Substitutions in a minibinder against an OmpA-like domain

The target, an OmpA-like domain-containing protein from Saprospirales: MRSLLTICSIFILPFSLSAQEEPVQDYYIFSIYFGGGSHYIDSEQEQELYKWLNGIPGVEHHQISVHSHTDDIGSKQYNAWLSQMRSESAIEKLMNHGINPDHISIEDFGELNPVYDNSTWEGKLKNRRVDIIVKPLAL

The starting minibinder, 82 residues long: DKYVEEKLEEAKEYIKENADIEDEEEQMNSIAKLFDIANEDVLFNMSLEQLEELYKYLKENSKNPFADPFLKELEELIKAKQ

The predicted pose of the binder on its target:
Amino acid sequence: MRSLLTICSIFILPFSLSAQEEPVQDYYIFSIYFGGGSHYIDSEQEQELYKWLNGIPGVEHHQISVHSHTDDIGSKQYNAWLSQMRSESAIEKLMNHGINPDHISIEDFGELNPVYDNSTWEGKLKNRRVDIIVKPLAL
Amino acid sequence: DKYVEEKLEEAKEYIKENADIEDEEEQMNSIAKLFDIANEDVLFNMSLEQLEELYKYLKENSKNPFADPFLKELEELIKAKQ
């Protein structure tokens, strides 16, 4: 019961002549947005997260970075705490989907290293976020 | 609407019940809970009068040092409805 691999081996020779085998910096990013002061992930975003994860072949083998952010409203202490809570919420969803927590690294930025410009209201809203970054497998 | 008015009263009751919390982590948790009671959908559907009532109530009844994020959210919504 191994005839298919043998046939594919013959069939593959023309397709394996690609000269371009260098690793590409491919990563997948999913962003979760929060209400002000919230670390709750609503069911619509949870469903979109799971749909997104299901679209990544072998996602359970990838390293995942969770980067949490806040806007700049409130104290640095409060925003450090809030970003930690946002990361914990995201990690819970990842674990419920079967992601091994040993594959997850965490960066809780609070209001530091903002993704968007906090000088505008729109930028503040967009900083109320967690980024889930799925990296390519390192071989 | 009746749901929004119920949430306004729930938020005010929560503010009053938690006005004297001194532990910092409990203070931060109480602000997160306040955002859960009066979430963005609830606040968006509040009238100008309801938003101003909640703003005044929080300022008058709480000394929570972490309240600024909630107060700022109310300020932006109040500006938007004027």

The target site combines a helical surface, carrying Gln77, Tyr78, Trp81 and Met85, with one loop running from Gly35 to His39 and another around Ile73. Target Trp121 and Arg128 also take part. The binder meets the site mainly with its second and fifth helices, along with Glu40 from its third.

All structures and binding changes here are computed, and none has been checked by measurement. Each candidate is built on the best design so far, called the baseline, and its substitutions carry forward only if it ranks higher.

The first candidate combines Glu24Phe and Ala32Met in the binder's second helix. Glu24 hydrogen-bonds to target Gln77, and Ala32 rests against target Trp81. The prediction is that the pair reduces binding. No reliable bound structure emerges, so the lost hydrogen bond and crowding beside the tryptophan are only possible causes.

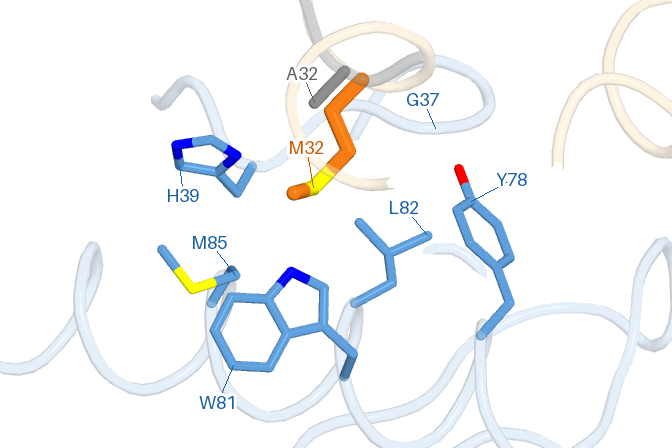
Ala32Met near target His39, Tyr78 and Trp81, with the old side chain in gray, the new one in orange and target residues in blue. Only one of the repeated predictions is pictured each time, with dashes for its possible hydrogen bonds; some don't hold up in repeat predictions, and the text doesn't count them.

Next comes Met28Phe, at a second-helix position that lies against target Tyr78 and Trp81. It pushes predicted binding sharply downward, and the complex cannot be modelled with confidence. In this setting, a rigid ring may be unable to settle where flexible methionine does.

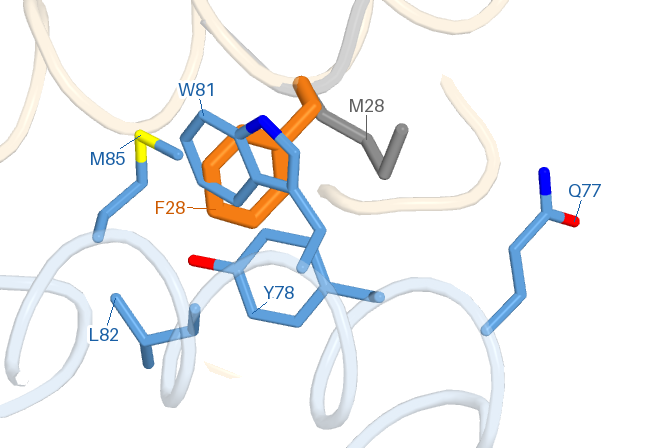
Met28Phe laid onto the earlier design's pose, near target Tyr78, Trp81, Leu82 and Met85.

Met28Ser changes the same methionine, while Glu76Phe replaces a fifth-helix residue touching target Trp121. This binder is predicted to underperform the baseline by a wide margin, and its placement is uncertain. Serine would cover little of the target's aromatic rings, though either substitution could be responsible.

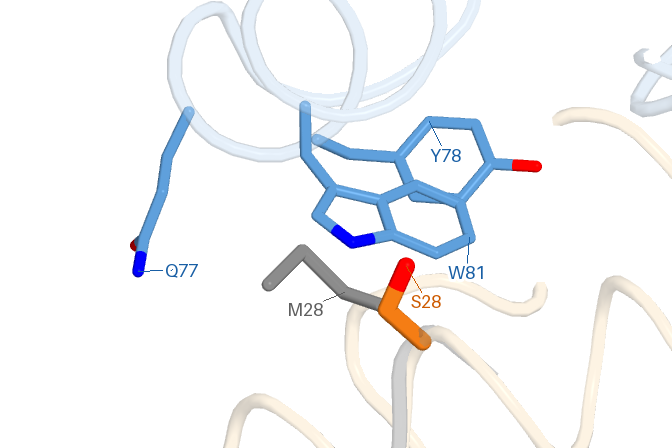
Met28Ser laid onto the earlier design's pose, near target Gln77, Tyr78 and Trp81.

Asn29Glu and Phe35Leu both alter the second helix, where Asn29 grazes target Trp81 and Phe35 covers target Gly36 and Gly37. According to the prediction, the variant binds worse than the baseline. There is no dependable structure to inspect, and either change could be the cause. Glycines leave their backbone exposed, and a flat ring may cover it better than branched leucine does.

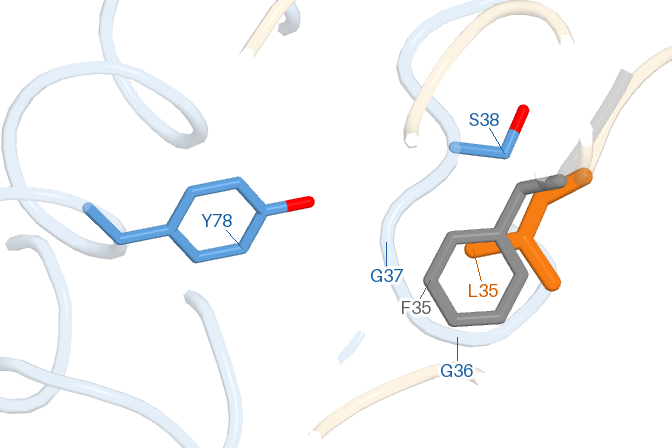
Phe35Leu beside target Gly36, Gly37, Ser38 and Tyr78.

Ala32Ser adds a hydroxyl to the small binder residue beside target Trp81. The prediction shows essentially no effect on binding, and the baseline stays. Serine keeps the tryptophan contact and hydrogen-bonds to target His39, but the bond may only repay the cost of taking the hydroxyl out of water.

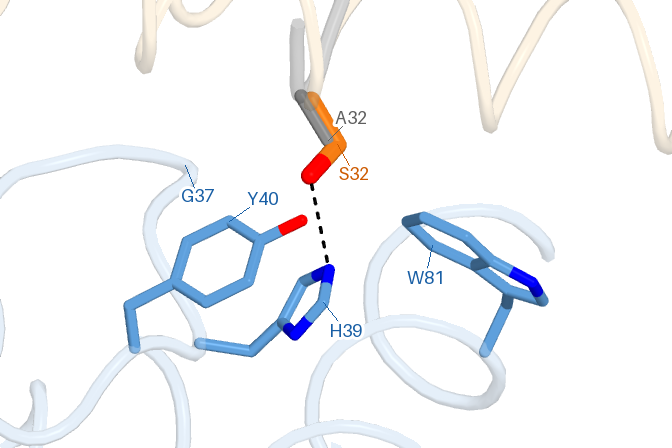
Ala32Ser among target Gly37, His39, Tyr40 and Trp81.

The next candidate pairs Ala11Val with Lys72Asp. Ala11, in the first helix, has no lasting contact with the target, while Lys72, in the fifth, leans on target Ile73. The pair moves predicted binding downward and leaves the bound arrangement unclear. Aspartate lacks lysine's long hydrocarbon stem, which could matter, as could valine's extra bulk within the binder's own fold.

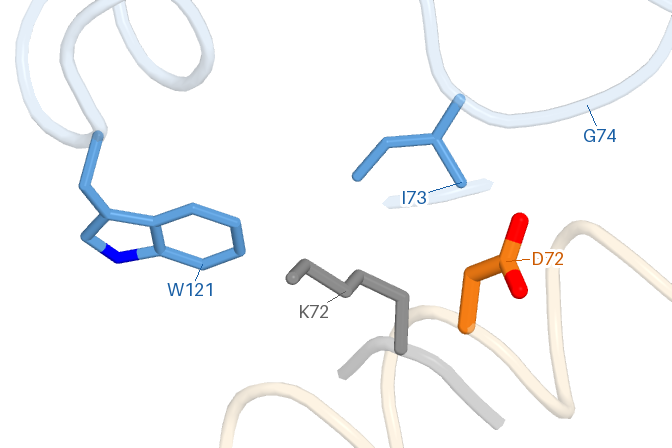
Lys72Asp near target Ile73, Gly74 and Trp121.

Glu25Trp comes with Pro69Ala. Glu25, in the second helix, only brushes target Trp81, and Pro69, in the fifth, touches target Ile73, Gly74 and Tyr78. This binder is predicted to outbind the baseline by a large margin, and both substitutions carry forward. Trp25 lies against target Trp81, while Ala69 keeps only the contact with target Tyr78. The indole may bury more surface, and alanine may let its helix seat more comfortably, but this candidate cannot separate the two effects.

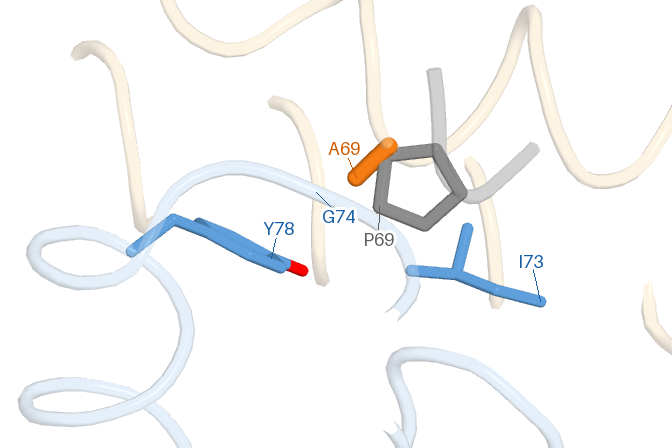
Pro69Ala beside target Ile73, Gly74 and Tyr78.

Glu24Asn, Phe35Val and Phe66Thr shorten three binder side chains. Glu24 bonds to target Gln77, Phe35 covers the target's glycine loop, and fifth-helix Phe66 meets target Gln77 and Tyr78. The variant is computed to bind far worse than the baseline, and how it would sit on the target is unclear. Losing two aromatic surfaces at once is a plausible cause.

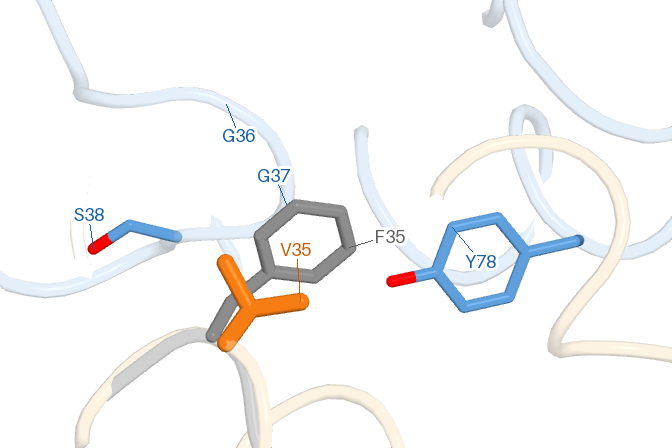
Phe35Val laid onto the earlier design's pose, near target Gly36, Gly37 and Tyr78.

Ala32Met and Phe66Ala enlarge the residue beside target Trp81 and trim the one against target Gln77 and Tyr78. The prediction is greatly reduced binding, again without a reliable complex. Candidates containing Met32 have now fared poorly twice, as have those lacking Phe66, although neither change has been tested alone.

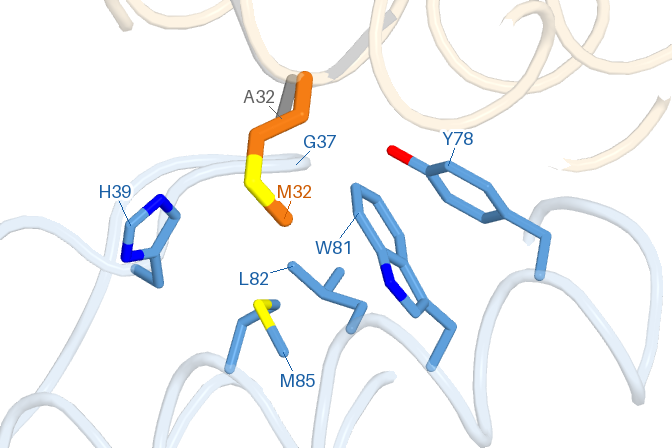
Ala32Met among target Gly37, His39, Tyr78 and Trp81.

Phe35Tyr adds a hydroxyl to the ring over target Gly36 and Gly37. Alongside it, Glu40Asp shortens a residue that touches target Gly35, hydrogen-bonds to the backbone of target Gly36 and forms a salt bridge with target Arg128. Together they push predicted binding downward. Both new residues keep the old contacts, so these do not explain the drop, though elsewhere binder Glu76 comes away from target Trp121.

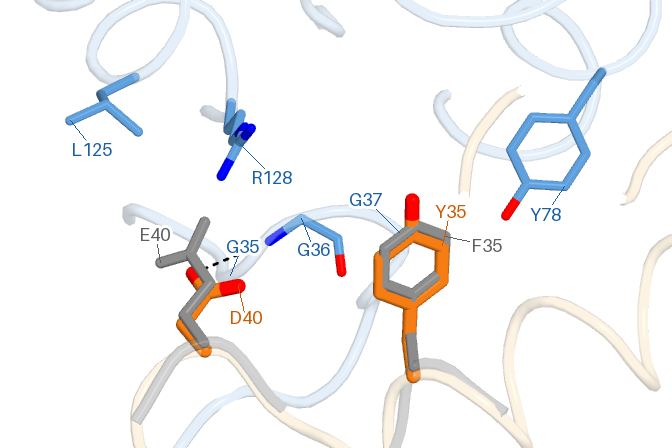
Glu40Asp and Phe35Tyr near target Gly35, Gly36, Gly37 and Arg128.

Met28Phe is now tried with Trp25 and Ala69 in place, again replacing the methionine against target Tyr78 and Trp81. This binder is predicted to outbind the baseline and takes its place. Phe28 keeps both aromatic neighbors and also reaches target Leu82 and Met85. Binder Glu24 and Phe66 gain contact with target Trp81 as binder Asn29 and Ala32 lose it, and Glu24 gives up its bond to target Gln77. The same substitution is strongly disfavored in the starting design, so Trp25, Ala69 or both apparently permit a shifted fit that accommodates the ring.

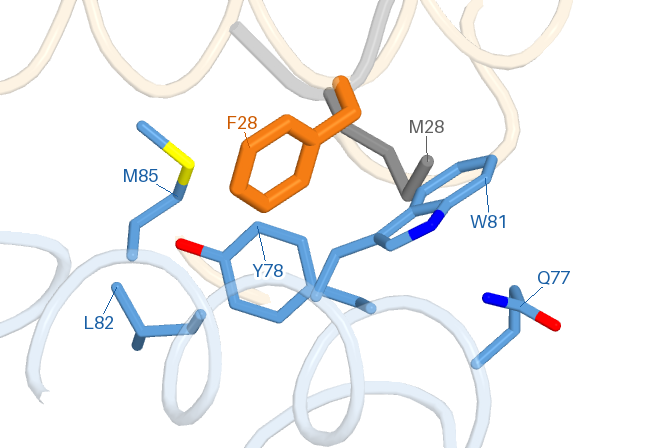
Met28Phe among target Tyr78, Trp81, Leu82 and Met85.

Glu40Asp is then tested alone, on a baseline where Glu40 only skims target Gly35 and Gly36. According to the prediction, this variant binds worse. Asp40 settles against target Gly35 and hydrogen-bonds to the backbone of target Gly36, so the contacts look closer and leave the loss unexplained.

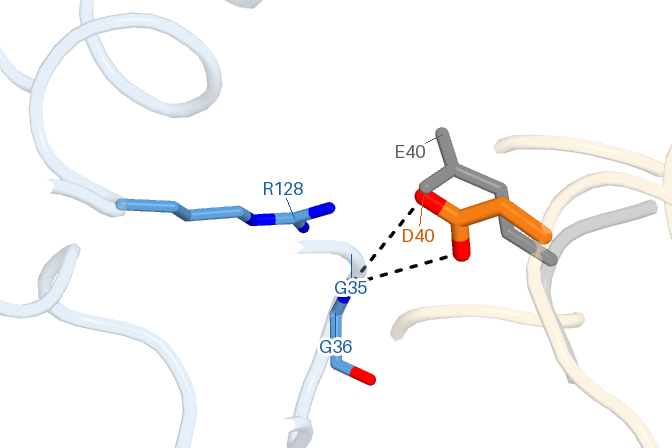
Glu40Asp beside target Gly35, Gly36 and Arg128.

Phe28Asp replaces the ring among target Tyr78, Trp81, Leu82 and Met85, and Glu73Tyr replaces a fifth-helix salt-bridge partner of target Arg128. The computed result is much weaker binding, and the complex is poorly defined. Burying a carboxylate in a nonpolar patch is probably costly, and removing the charge pair may add to the penalty.

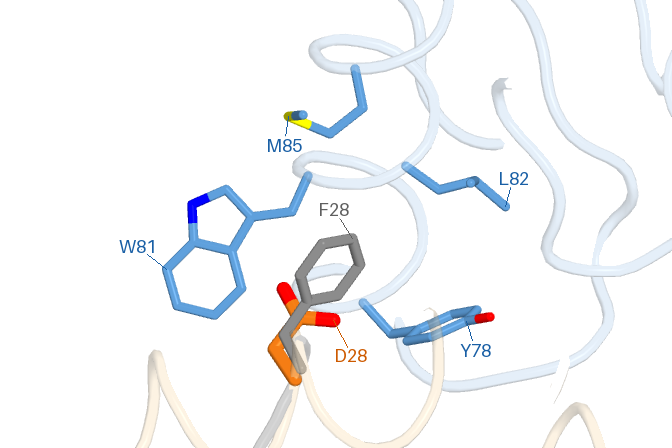
Phe28Asp laid onto the earlier design's pose, near target Tyr78, Trp81, Leu82 and Met85.

Ala32Ser returns, with Ala32 now in only faint contact with target Gly37 and His39. It leaves predicted binding about where it was, so alanine stays. Serine merely grazes target His39, while binder Glu40 gains contact with target Gly35. The hydroxyl seems to be tolerated here without contributing much.

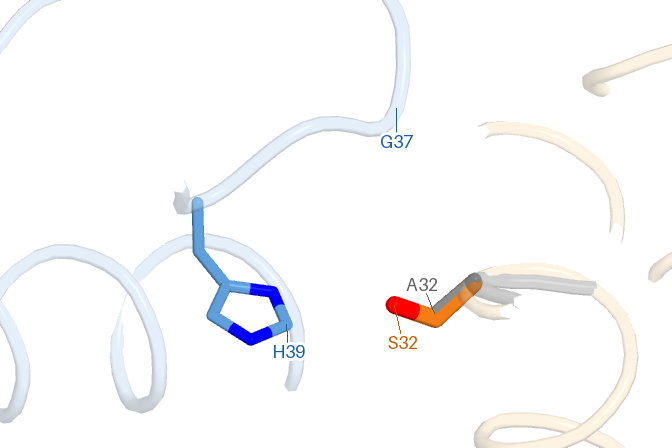
Ala32Ser near target Gly37 and His39, with the old binder laid onto the new pose.

Glu40Ala replaces the acid that skims the target's glycine loop, and Lys72Arg changes the residue on target Ile73. This binder is expected to underperform the baseline. Arg72 keeps the isoleucine contact, whereas Ala40 makes no consistent contact. Even a loosely placed acid may help through attraction to target Arg128, although the new arginine could also be the cause.

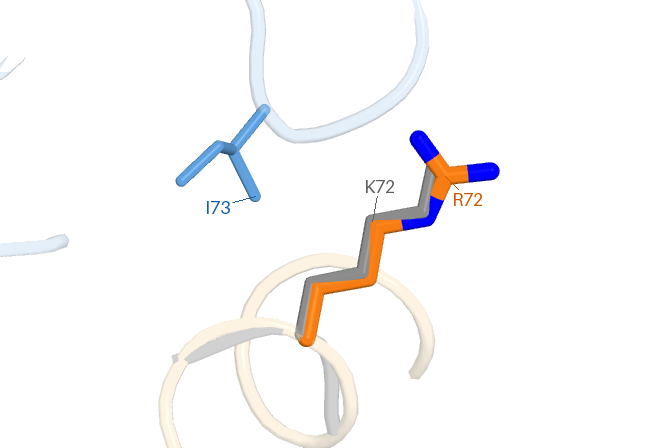
Lys72Arg beside target Ile73.

Trp25Glu and Phe28Met restore two starting residues and come with Glu40Asp. The outgoing rings both touch target Trp81, Phe28 also meets target Tyr78, Leu82 and Met85, and binder Glu40 sits loosely by the glycine loop. By the prediction, this variant binds about as well as the baseline, which is retained. Glu25 touches and hydrogen-bonds to target Trp81, Met28 contacts target Tyr78 and Trp81, and Asp40 bonds to the backbone of target Gly36. This candidate differs from the start only by Ala69 and Asp40, so that pair appears to support a large predicted gain without either ring.

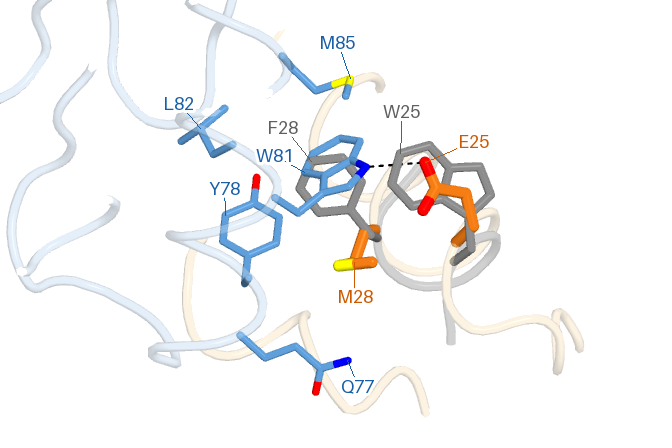
Phe28Met and Trp25Glu near target Tyr78, Trp81, Leu82 and Met85.

Phe28Trp enlarges the ring in the target's nonpolar patch, and Lys72Met puts an uncharged chain in place of the lysine on target Ile73. The prediction is a steep reduction in binding, with no convincing bound structure. Tryptophan may be too bulky for this spot, though the loss of lysine could contribute.

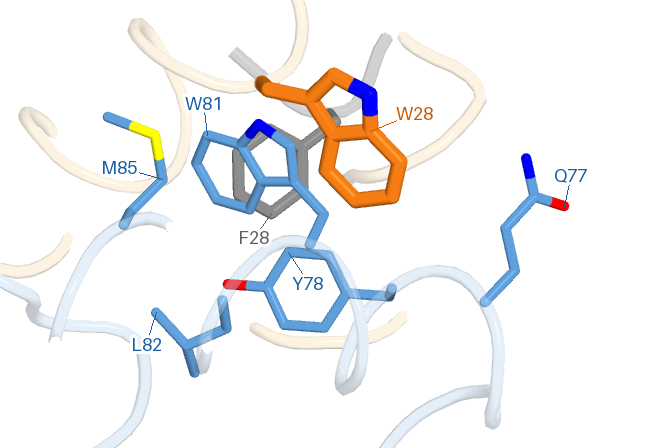
Phe28Trp among target Tyr78, Trp81, Leu82 and Met85.

Another candidate combines Phe28Met, Ala32Ser and Glu40Asp. Phe28 occupies the nonpolar patch, while Ala32 and Glu40 lightly touch the target's glycine loop. The three push predicted binding upward, and all are kept. Met28 lies against target Tyr78 and Trp81, and Ser32 touches target Trp81 and hydrogen-bonds to the backbone of target Gly37. Asp40 bonds to the backbone of target Gly36 and forms a salt bridge with target Arg128. Binder Glu24 regains target Gln77 and binder Asn29 returns to target Trp81, while binder Glu24 and Phe66 leave that tryptophan and binder Lys72 leaves target Ile73. Since neither Ser32 nor Asp40 helps alone beside Phe28, methionine may allow a fit that places their polar groups better.

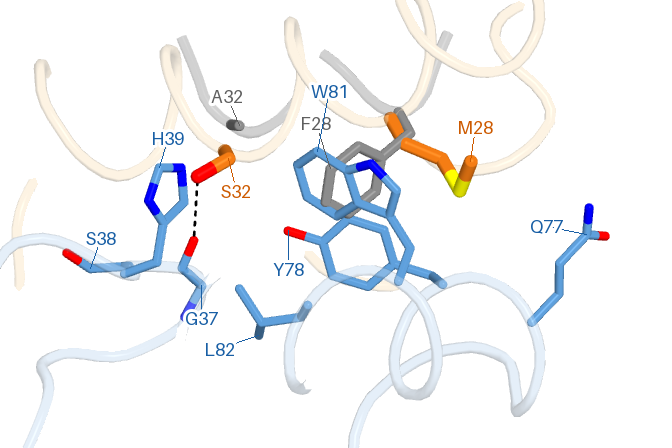
Phe28Met and Ala32Ser near target Gly37, His39, Tyr78 and Trp81.

This candidate is the best overall and is predicted to bind far better than the start, from which it differs by Glu25Trp, Ala32Ser, Glu40Asp and Pro69Ala.

Its sequence: DKYVEEKLEEAKEYIKENADIEDEWEQMNSISKLFDIANDDVLFNMSLEQLEELYKYLKENSKNPFADAFLKELEELIKAKQ

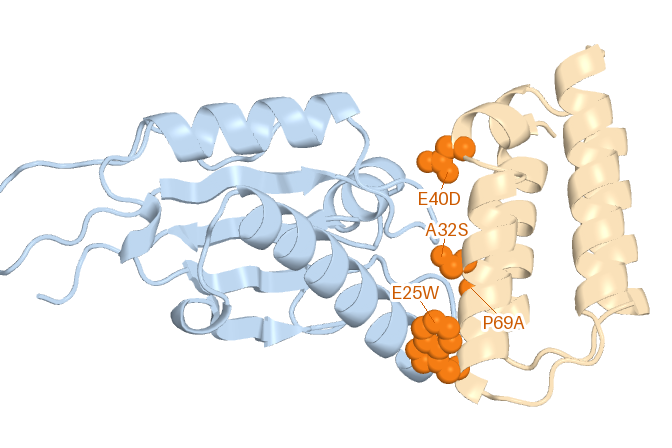
The whole final complex, with the target in pale blue, the binder in pale orange and the side chains that differ from the start as orange spheres.

The predictions favor a binder that covers target Tyr78 and Trp81 with nonpolar side chains, here binder Trp25, Met28, Ile31, Phe66 and Ala69. All the leading designs have alanine at binder position 69, while Trp25 appears replaceable. Position 28 suits methionine, or phenylalanine in some backgrounds. Along the target's glycine loop, the predictions favor a small residue at binder position 32, phenylalanine at 35 and an acid at 40, whose preferred length seems to depend on the other substitutions. That acid and binder Glu73 both pair with target Arg128.

The predictions disfavor serine, aspartate or tryptophan at binder position 28, methionine at 32, smaller replacements for Phe35 or Phe66, and loss of the acids facing target Arg128. Candidates that replace binder Glu24 or Lys72 also rank lower. These cautions all come from combined substitutions, so each is a tendency whose individual cost is unknown.